# A helical minibinder against a Bet v I family protein

## How the starting design sits

The starting design is a 63-residue minibinder that lays two helices against a Bet v I/Major latex protein domain-containing protein from Oleeae, the olive tribe.

Target sequence, possibly one domain of the protein: MGVITYDNEITSSIPPTKMFKAFILDSDNLIPKVLPQAIKNVEILEGDGGVGTVKFITFGEGSQYKSVKHRVDGIDEANCTYSYSIIEGDVLEAGDLEKISYHVKIEPAADGGSVCKTKSTYHTKGIKEITEEKIKEGKEKAHAMFKAIEGYLHANPHAYN

Starting binder sequence: MTKEEKYFRKYVILAKEYQKLADLIKKAKGDPKRRRRAKRKRKRVQEAMDQVLRILEKLDEQQ

Predicted complex (target, then binder):
């Protein structure tokens, strides 16, 4: 019955095109490799990776949640944007949520790196509000993921060229 | 080498060790004691990985 929106920014030394290829286009293979304690497996349930694709994501041993279904809502490689929704999973039950939608834009930074801007939208079922602790938890998890990817790209400088 | 770069390198080493232990756990299907020991070590590596990522987060906040 409600919509609550949050914005977040994360900076990286990695250029925007390389970050988009690694984090967005090849994320299904890369993230379980570099952050296996958080993401154990990604499986395509429907689609070919484009808009309308549904992914089943199994969380790792370090996660308080078990799994989610992730639907690809939009992808624009030229503008480095990606939109997706969490449409099922125990994370939705825990927050009394119908779904969570994300819009990601990766922009160039002044120093040659990138800025990842994320708009998160929580679609609530009832009158419960998202707590500050849950928002902080999400920001910390996102930041950890970006740092793991950044570390991988520094160690593998020819990857995703 | 910057402090941040040093922790990036440490994280990559830990992630490789995590993967080796995951493979060992798979290979040891018929040996419950070896699997249990490998799982304990993997958990310790996971804790170290998480700590390195928190340190990297704090370094970004100090900018």
């Amino acid at each position: 019955m409600g919509v609550i929106t949050y914005d977040n920014e994360i900076t990286s030394s990695i250029p925007p095109t390389k970050m988009f290829k690694a984090f967005i286009l090849d994320s299904d293979n890369l993230i379980p490799k570099v952050l296996p304690q958080a993401i154990k497996n990604v499986e395509i349930l429907e689609g070919d990776g484009g808009v309308g694709t549904v992914k089943f994501i199994t969380f790792g041993e370090g996660s308080q949640y078990k799994s989610v279904k992730h639907r690809v809502d939009g992808i624009d490689e030229a503008n480095c944007t990606y939109s997706y929704s969490i449409i099922e999973g125990d994370v939705l039950e825990a927050g009394d949520l119908e779904k969570i939608s994300y819009h990601v834009k990766i922009e160039p930074a002044a120093d040659g790196g990138s800025v990842c801007k994320t708009k998160s939208t929580y679609h609530t079922k009832g009158i419960k509000e998202i707590t500050e602790e849950k928002i902080k938890e999400g920001k910390e998890k996102a930041h950890a993921m970006f740092k793991a990817i950044e570390g991988y790209l520094h160690a593998n400088p020819h990857a995703y060229n | 080498m910057t402090k941040e770069e040093k922790y990036f390198r440490k994280y990559v080493i830990l992630a490789k060790e995590y993967q080796k232990l995951a493979d060992l756990i798979k290979k040891a299907k018929g040996d419950p004691k070896r699997r249990r020991r490998a799982k304990r070590k993997r958990k310790r590596v996971q804790e170290a990985m998480d700590q390195v990522l928190r340190i990297l987060e704090k370094l970004d906040e100090q900018q």

Both binder helices meet the target helix running from E140 to A155, and both reach the target loop around P36 and Q37. All structures and binding effects here come from computation, not experiment.

Every swap is made in the binder, and each variant is built on and compared with the working design, the best so far.

## The binder's contacts on both helices

We begin with F8M/D50E/L53K. F8 lies against target K147, E150, G151 and H154, D50 grazes target Q37, and L53 rests on target A144. The variant is predicted to bind much less strongly. It cannot be placed reliably on the target. Putting a charged lysine against a small nonpolar residue may be costly, but the swaps cannot be separated.

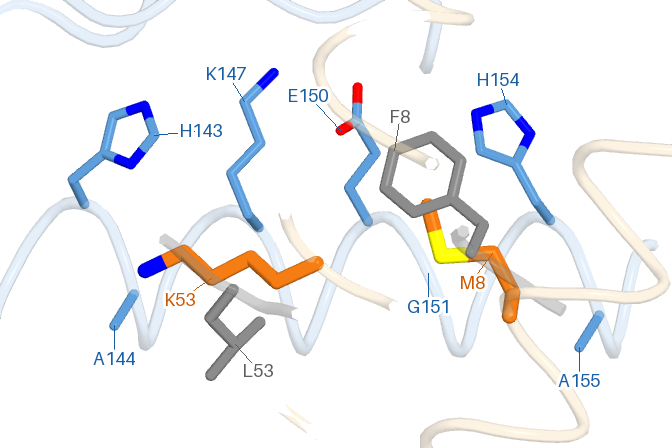
F8M and L53K near target A144, K147 and H154, with old side chains gray, new ones orange and target residues blue. Here and below, any dashes link polar atoms that lie close in one sampled model; the text goes by what most predictions agree on, which may be fewer bonds.

In Q46R/D60R, the original Q46 touches target Q37, while D60 hydrogen-bonds to target H143 and forms a salt bridge with target K147. Computationally, this binder compares unfavorably with the working design. Its placement is uncertain, though reversing the charge beside a target lysine is a plausible cause.

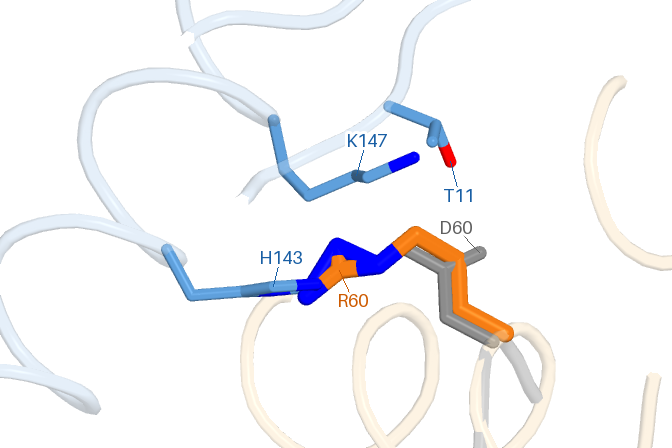
D60R, laid onto the earlier pose, near target H143 and K147.

R42K/L53S changes R42, which just reaches target E61, and L53, the partner of target A144. The predicted bottom line is much poorer binding. No dependable pose emerges. Both variants with a polar residue at 53 fare badly, hinting that the position needs nonpolar bulk.

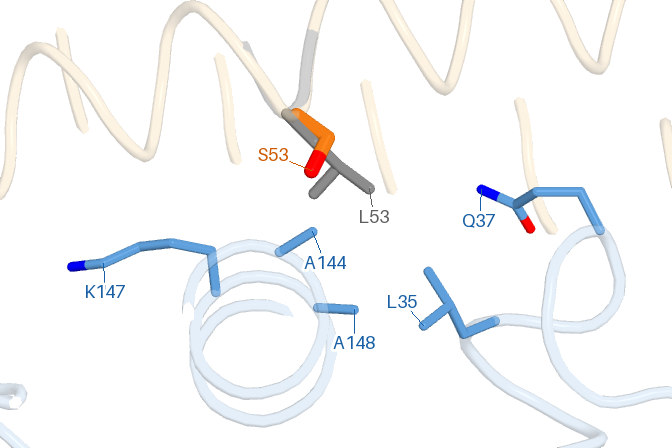
L53S, laid onto the earlier pose, near target L35, A144 and A148.

Q46D/L56E replaces Q46, beside target Q37, and L56, which leans on target K147. The variant is expected to bind far less strongly, and its pose is unresolved. Glutamate might seem a natural partner for lysine, but leucine may serve better by covering the lysine's hydrocarbon stem. D46 could also be responsible.

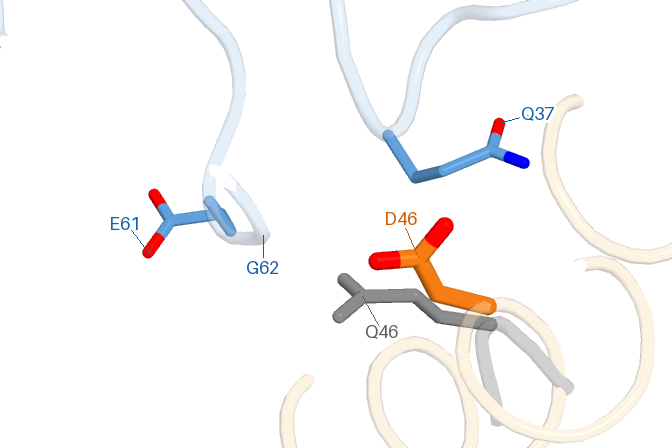
Q46D, laid onto the earlier pose, near target Q37, E61 and G62.

## Around the target loop at P36 and Q37

Y11->G removes a side chain that hydrogen-bonds to target Q37 and the backbone of target V34, and touches target A148. Computationally, this binder compares very favorably with the working design. G11 makes no lasting contact, and D60 loses some packing against target H143, but binder A15 now reaches target V34. The tyrosine may have propped the surfaces apart despite its hydrogen bonds. G11 is carried forward.

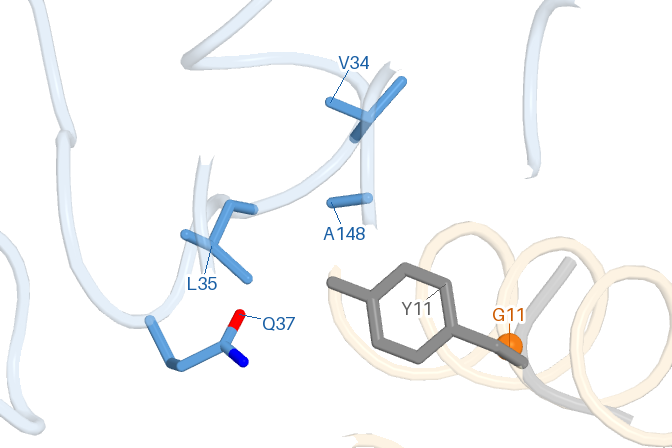
Y11->G near target V34, L35, Q37 and A148.

Q46->M alters a neighbor of target Q37. The bottom line is predicted binding essentially unaffected. Methionine keeps that contact and adds target G62, while binder R42 gains a salt bridge with target E61. These additions apparently contribute little, and Q46 stays.

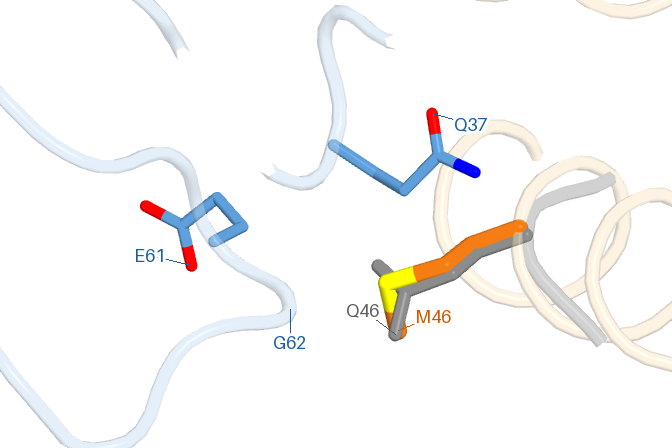
Q46->M near target Q37, E61 and G62.

Y18->T replaces a ring that now lies across target P36 and Q37. The variant is predicted to bind much less strongly. It has no trustworthy pose. Aromatic rings stack well on proline, and threonine is likely too short to substitute.

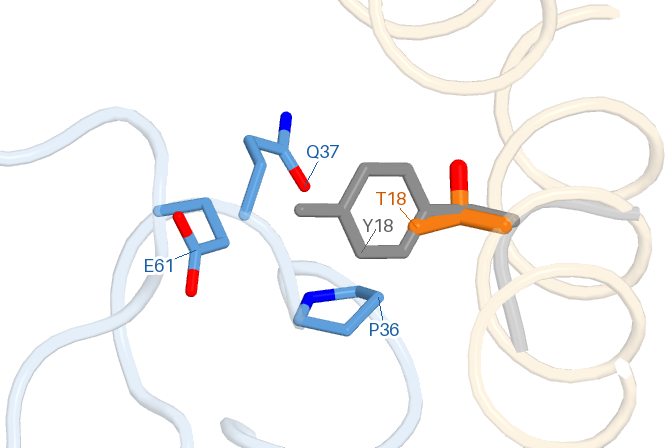
Y18->T, laid onto the earlier pose, near target P36, Q37 and E61.

## Along the target helix from E140 to A155

E57->R reverses the charge of a residue touching target H143. Computationally, this binder compares very unfavorably with the working design. It cannot be positioned with confidence, and the contacts offer no explanation, since nearby target E140 ought to suit arginine.

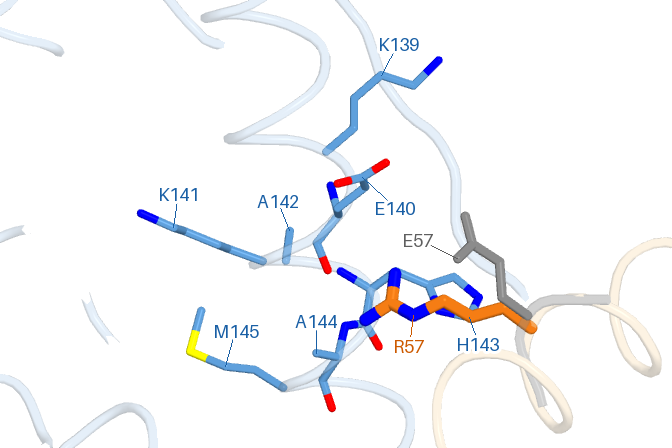
E57->R, laid onto the earlier pose, near target E140, H143 and A144.

F8->Y adds a hydroxyl to the ring lying against target K147, E150, G151 and H154. The predicted bottom line is much poorer binding. Tyrosine keeps only G151 and H154. Binder V12 gains target Y152, but L53 moves from target A144 to K147, and D60 loses its hydrogen bond to target H143 and nears the like-charged target E150. The hydroxyl seems to fit poorly, disturbing both binder helices.

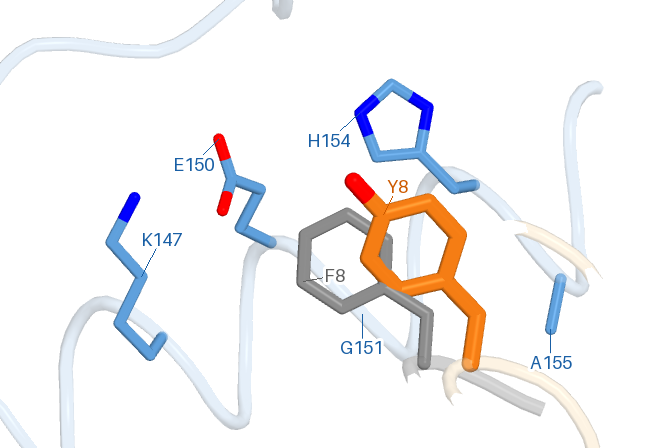
F8->Y near target K147, E150, G151 and H154.

F8I/V12L/A15M changes F8 on that same patch, V12, which skims target G151, Y152 and A155, and A15, against target V34. The variant is expected to bind far less strongly. No reliable pose is found. Enlarging both 12 and 15 may crowd a close approach, though isoleucine's branching could also matter.

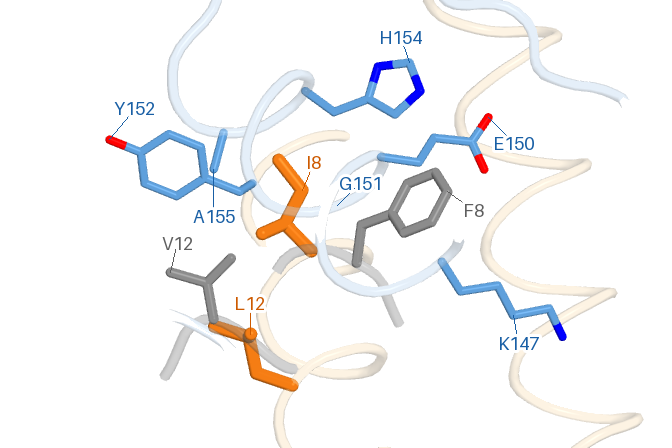
F8I and V12L near target G151, Y152, H154 and A155.

F8A/K10M/R44N removes the ring from the target G151 patch and changes two residues with no regular target contact. Computationally, this binder compares very poorly with the working design. A8 reaches only G151, while M10 and N44 stay uninvolved, so lost packing at 8 is the likeliest cause.

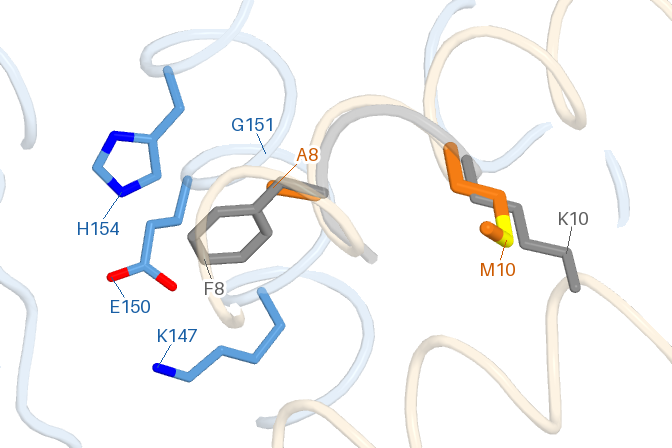
F8A and K10M, with target K147, E150, G151 and H154.

F8L/Q19N changes the same ring along with Q19, which touches target P36 and hydrogen-bonds to the backbone of target P32. The predicted bottom line is improved binding. L8 retains target K147, E150 and G151 but gives up H154, and V12 settles against G151. N19 keeps P36 and moves its hydrogen bond to the backbone of target K33. Smaller side chains may allow a closer fit, although neither swap can take sole credit. Both are carried forward.

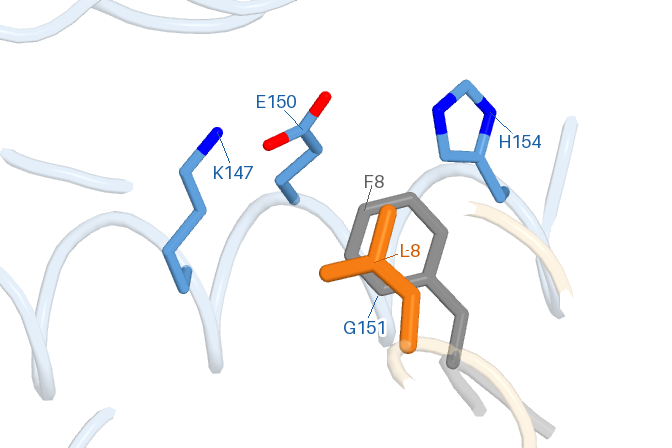
F8L near target K147, E150, G151 and H154.

L8->A trims the leucine covering target K147, E150 and G151. The variant is predicted to bind much less strongly. Only G151 remains in reach. This single swap supports the earlier inference that position 8 needs enough bulk to cover the hydrocarbon portions of the charged target residues.

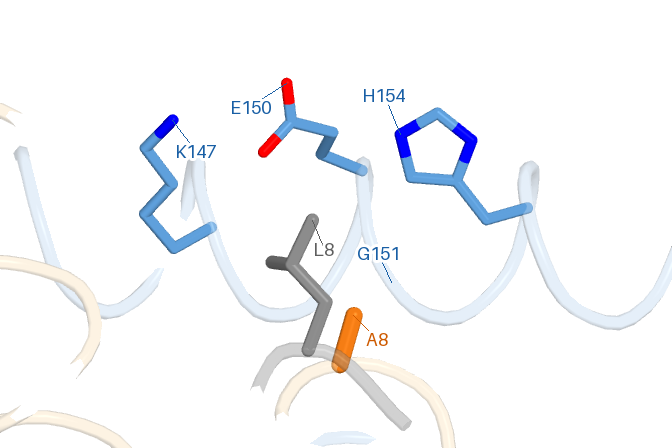
L8->A near target K147, E150, G151 and H154.

In K27A/L53F/E57R, K27 starts with no sustained target contact, L53 rests on target A144, and E57 touches target H143 close to the like-charged target E140. Computationally, this binder compares favorably with the working design. F53 spans target L35, A144, K147 and A148. R57 lies along H143 and E140 and forms a salt bridge with the latter, while A27 stays uninvolved.

The ring plausibly fills space left open by the small target alanines. Since E57->R alone fared badly, arginine's effect evidently depends on its surroundings, perhaps on F53. All three swaps are carried forward.

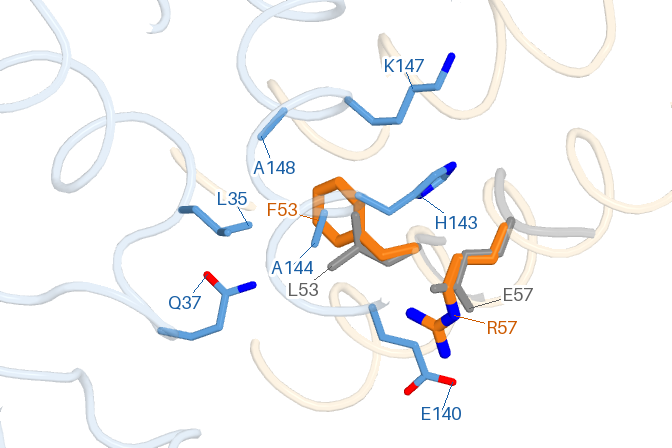
L53F and E57R near target L35, E140, H143, A144, K147 and A148.

## The loop contacts and the E140 edge

Y18V/N19K/R57I changes Y18 on target P36 and Q37, N19 on target P36 and the K33 backbone, and R57 on target E140 and H143. The predicted bottom line is much poorer binding. The pose is undetermined. Given the threonine result, losing the ring at 18 could be enough.

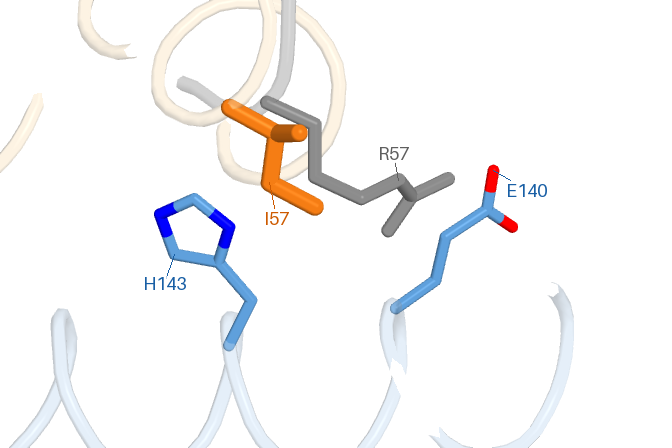
R57I near target E140 and H143.

M49N/R57L replaces M49, against target Q37, and R57, the salt-bridge partner of target E140. The variant is expected to bind about as strongly, and the working design stays. N49 only brushes target L35 and Q37, while L57 still covers target E140 and H143. The salt bridge therefore seems dispensable.

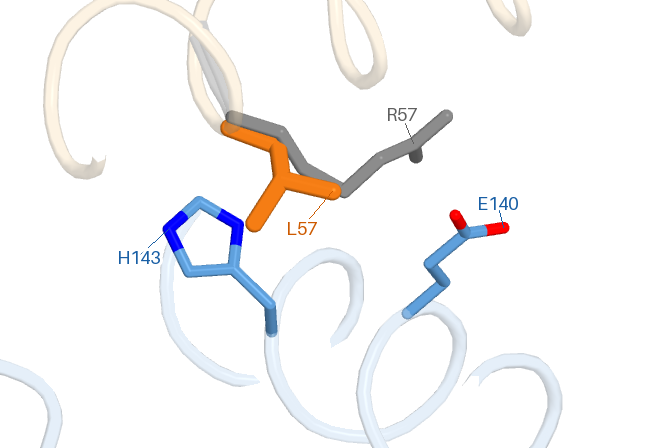
R57L near target E140 and H143.

Y18->H puts a smaller, more polar ring in place of the one on target P36 and Q37. Computationally, this binder compares very unfavorably with the working design. It shifts, and H18 hydrogen-bonds to target K69 instead. Binder E4 and L8 both lose target K147, suggesting that tyrosine helps hold the whole of helix 1 in place.

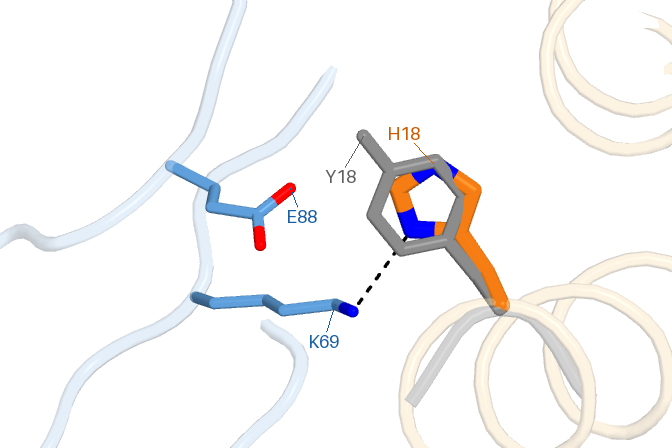
Y18->H near target K69 and E88, with the old binder laid onto the new pose.

E4K/Q46M/R57Q changes E4, salt-bridged to target K147 but near target E150, along with Q46 on target Q37 and R57 on target E140 and H143. The bottom line is little predicted change, so nothing is adopted. K4 now faces a like charge in K147, and Q57 keeps only H143. M46 adds target E61 and G62, and binder L56 gains K147. Either the gains offset the losses or all are minor.

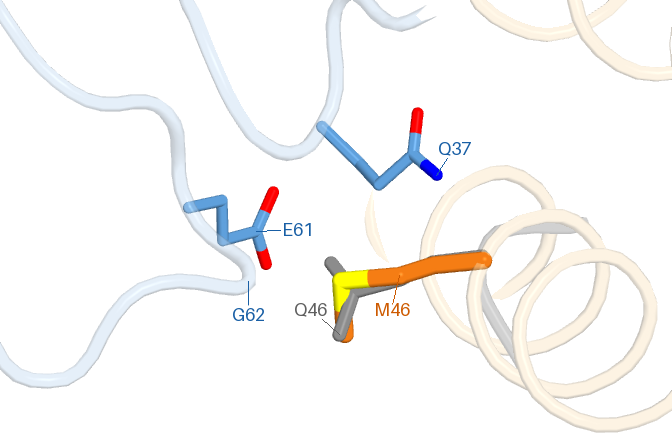
Q46M near target Q37, E61 and G62.

Y18D/M49A/R57G shortens Y18 on target P36 and Q37, M49 on Q37, and R57 on target E140 and H143. The variant is predicted to bind less strongly. D18 and A49 lose contact, and G57 hydrogen-bonds to H143 through its backbone. The binder shifts, bringing V12 onto target H154 and A155 and K16 onto A155, while L8 leaves target K147 and G151. Losing hold of the loop may again be responsible.

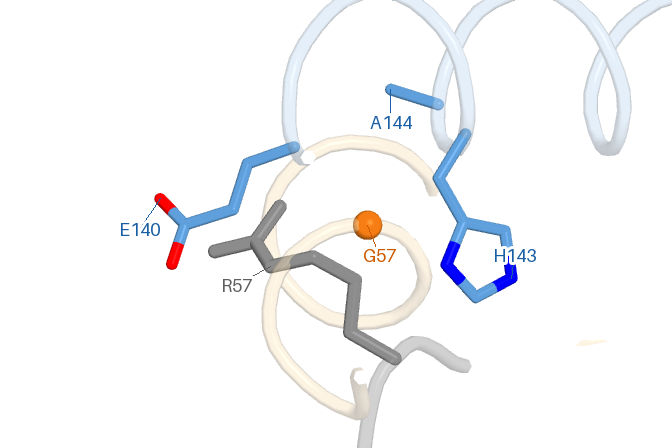
R57G near target E140, H143 and A144.

## The assembled interface

The best design overall carries F8L/Y11G/Q19N/K27A/L53F/E57R. It is predicted to bind far better than the starting design, with a confidently modelled interface.

Its sequence is: MTKEEKYLRKGVILAKEYNKLADLIKAAKGDPKRRRRAKRKRKRVQEAMDQVFRILRKLDEQQ

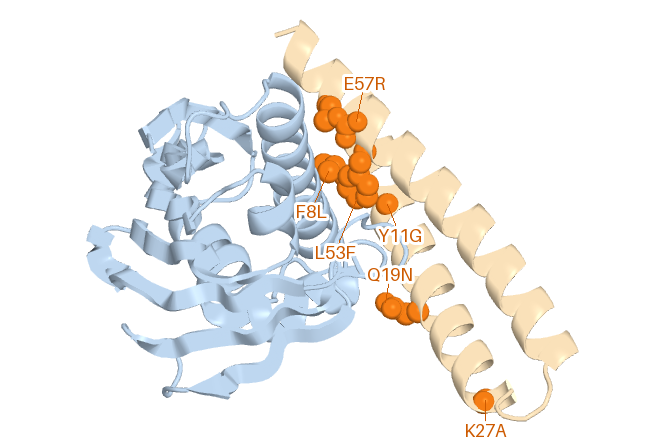
The final complex, with the target pale blue, the binder pale orange and side chains changed from the start as orange spheres.

## What this target wants

The predictions favor nonpolar coverage of the target helix. Binder position 8 suits leucine over target K147, E150 and G151, with phenylalanine workable and alanine or tyrosine disfavored. Position 53 suits a large hydrophobic residue, here phenylalanine, between target L35 and the A144 to A148 surface. Variants with lysine or serine there fare badly.

At the loop, the predictions favor tyrosine at binder 18 against target P36 and Q37, since every variant replacing it falls behind. Nearby, they favor glycine over tyrosine at 11. With less certainty, they support keeping 12 and 15 small and using asparagine at 19 to meet the target backbone.

Binder positions 4, 46, 49 and 57 tolerate some substitutions. L56 and D60, near target K147, are safer kept, though each was changed only in combination. Overall, the predictions favor close packing over added hydrogen bonds or salt bridges, and they caution against reversing a charge simply because the target offers an opposite one.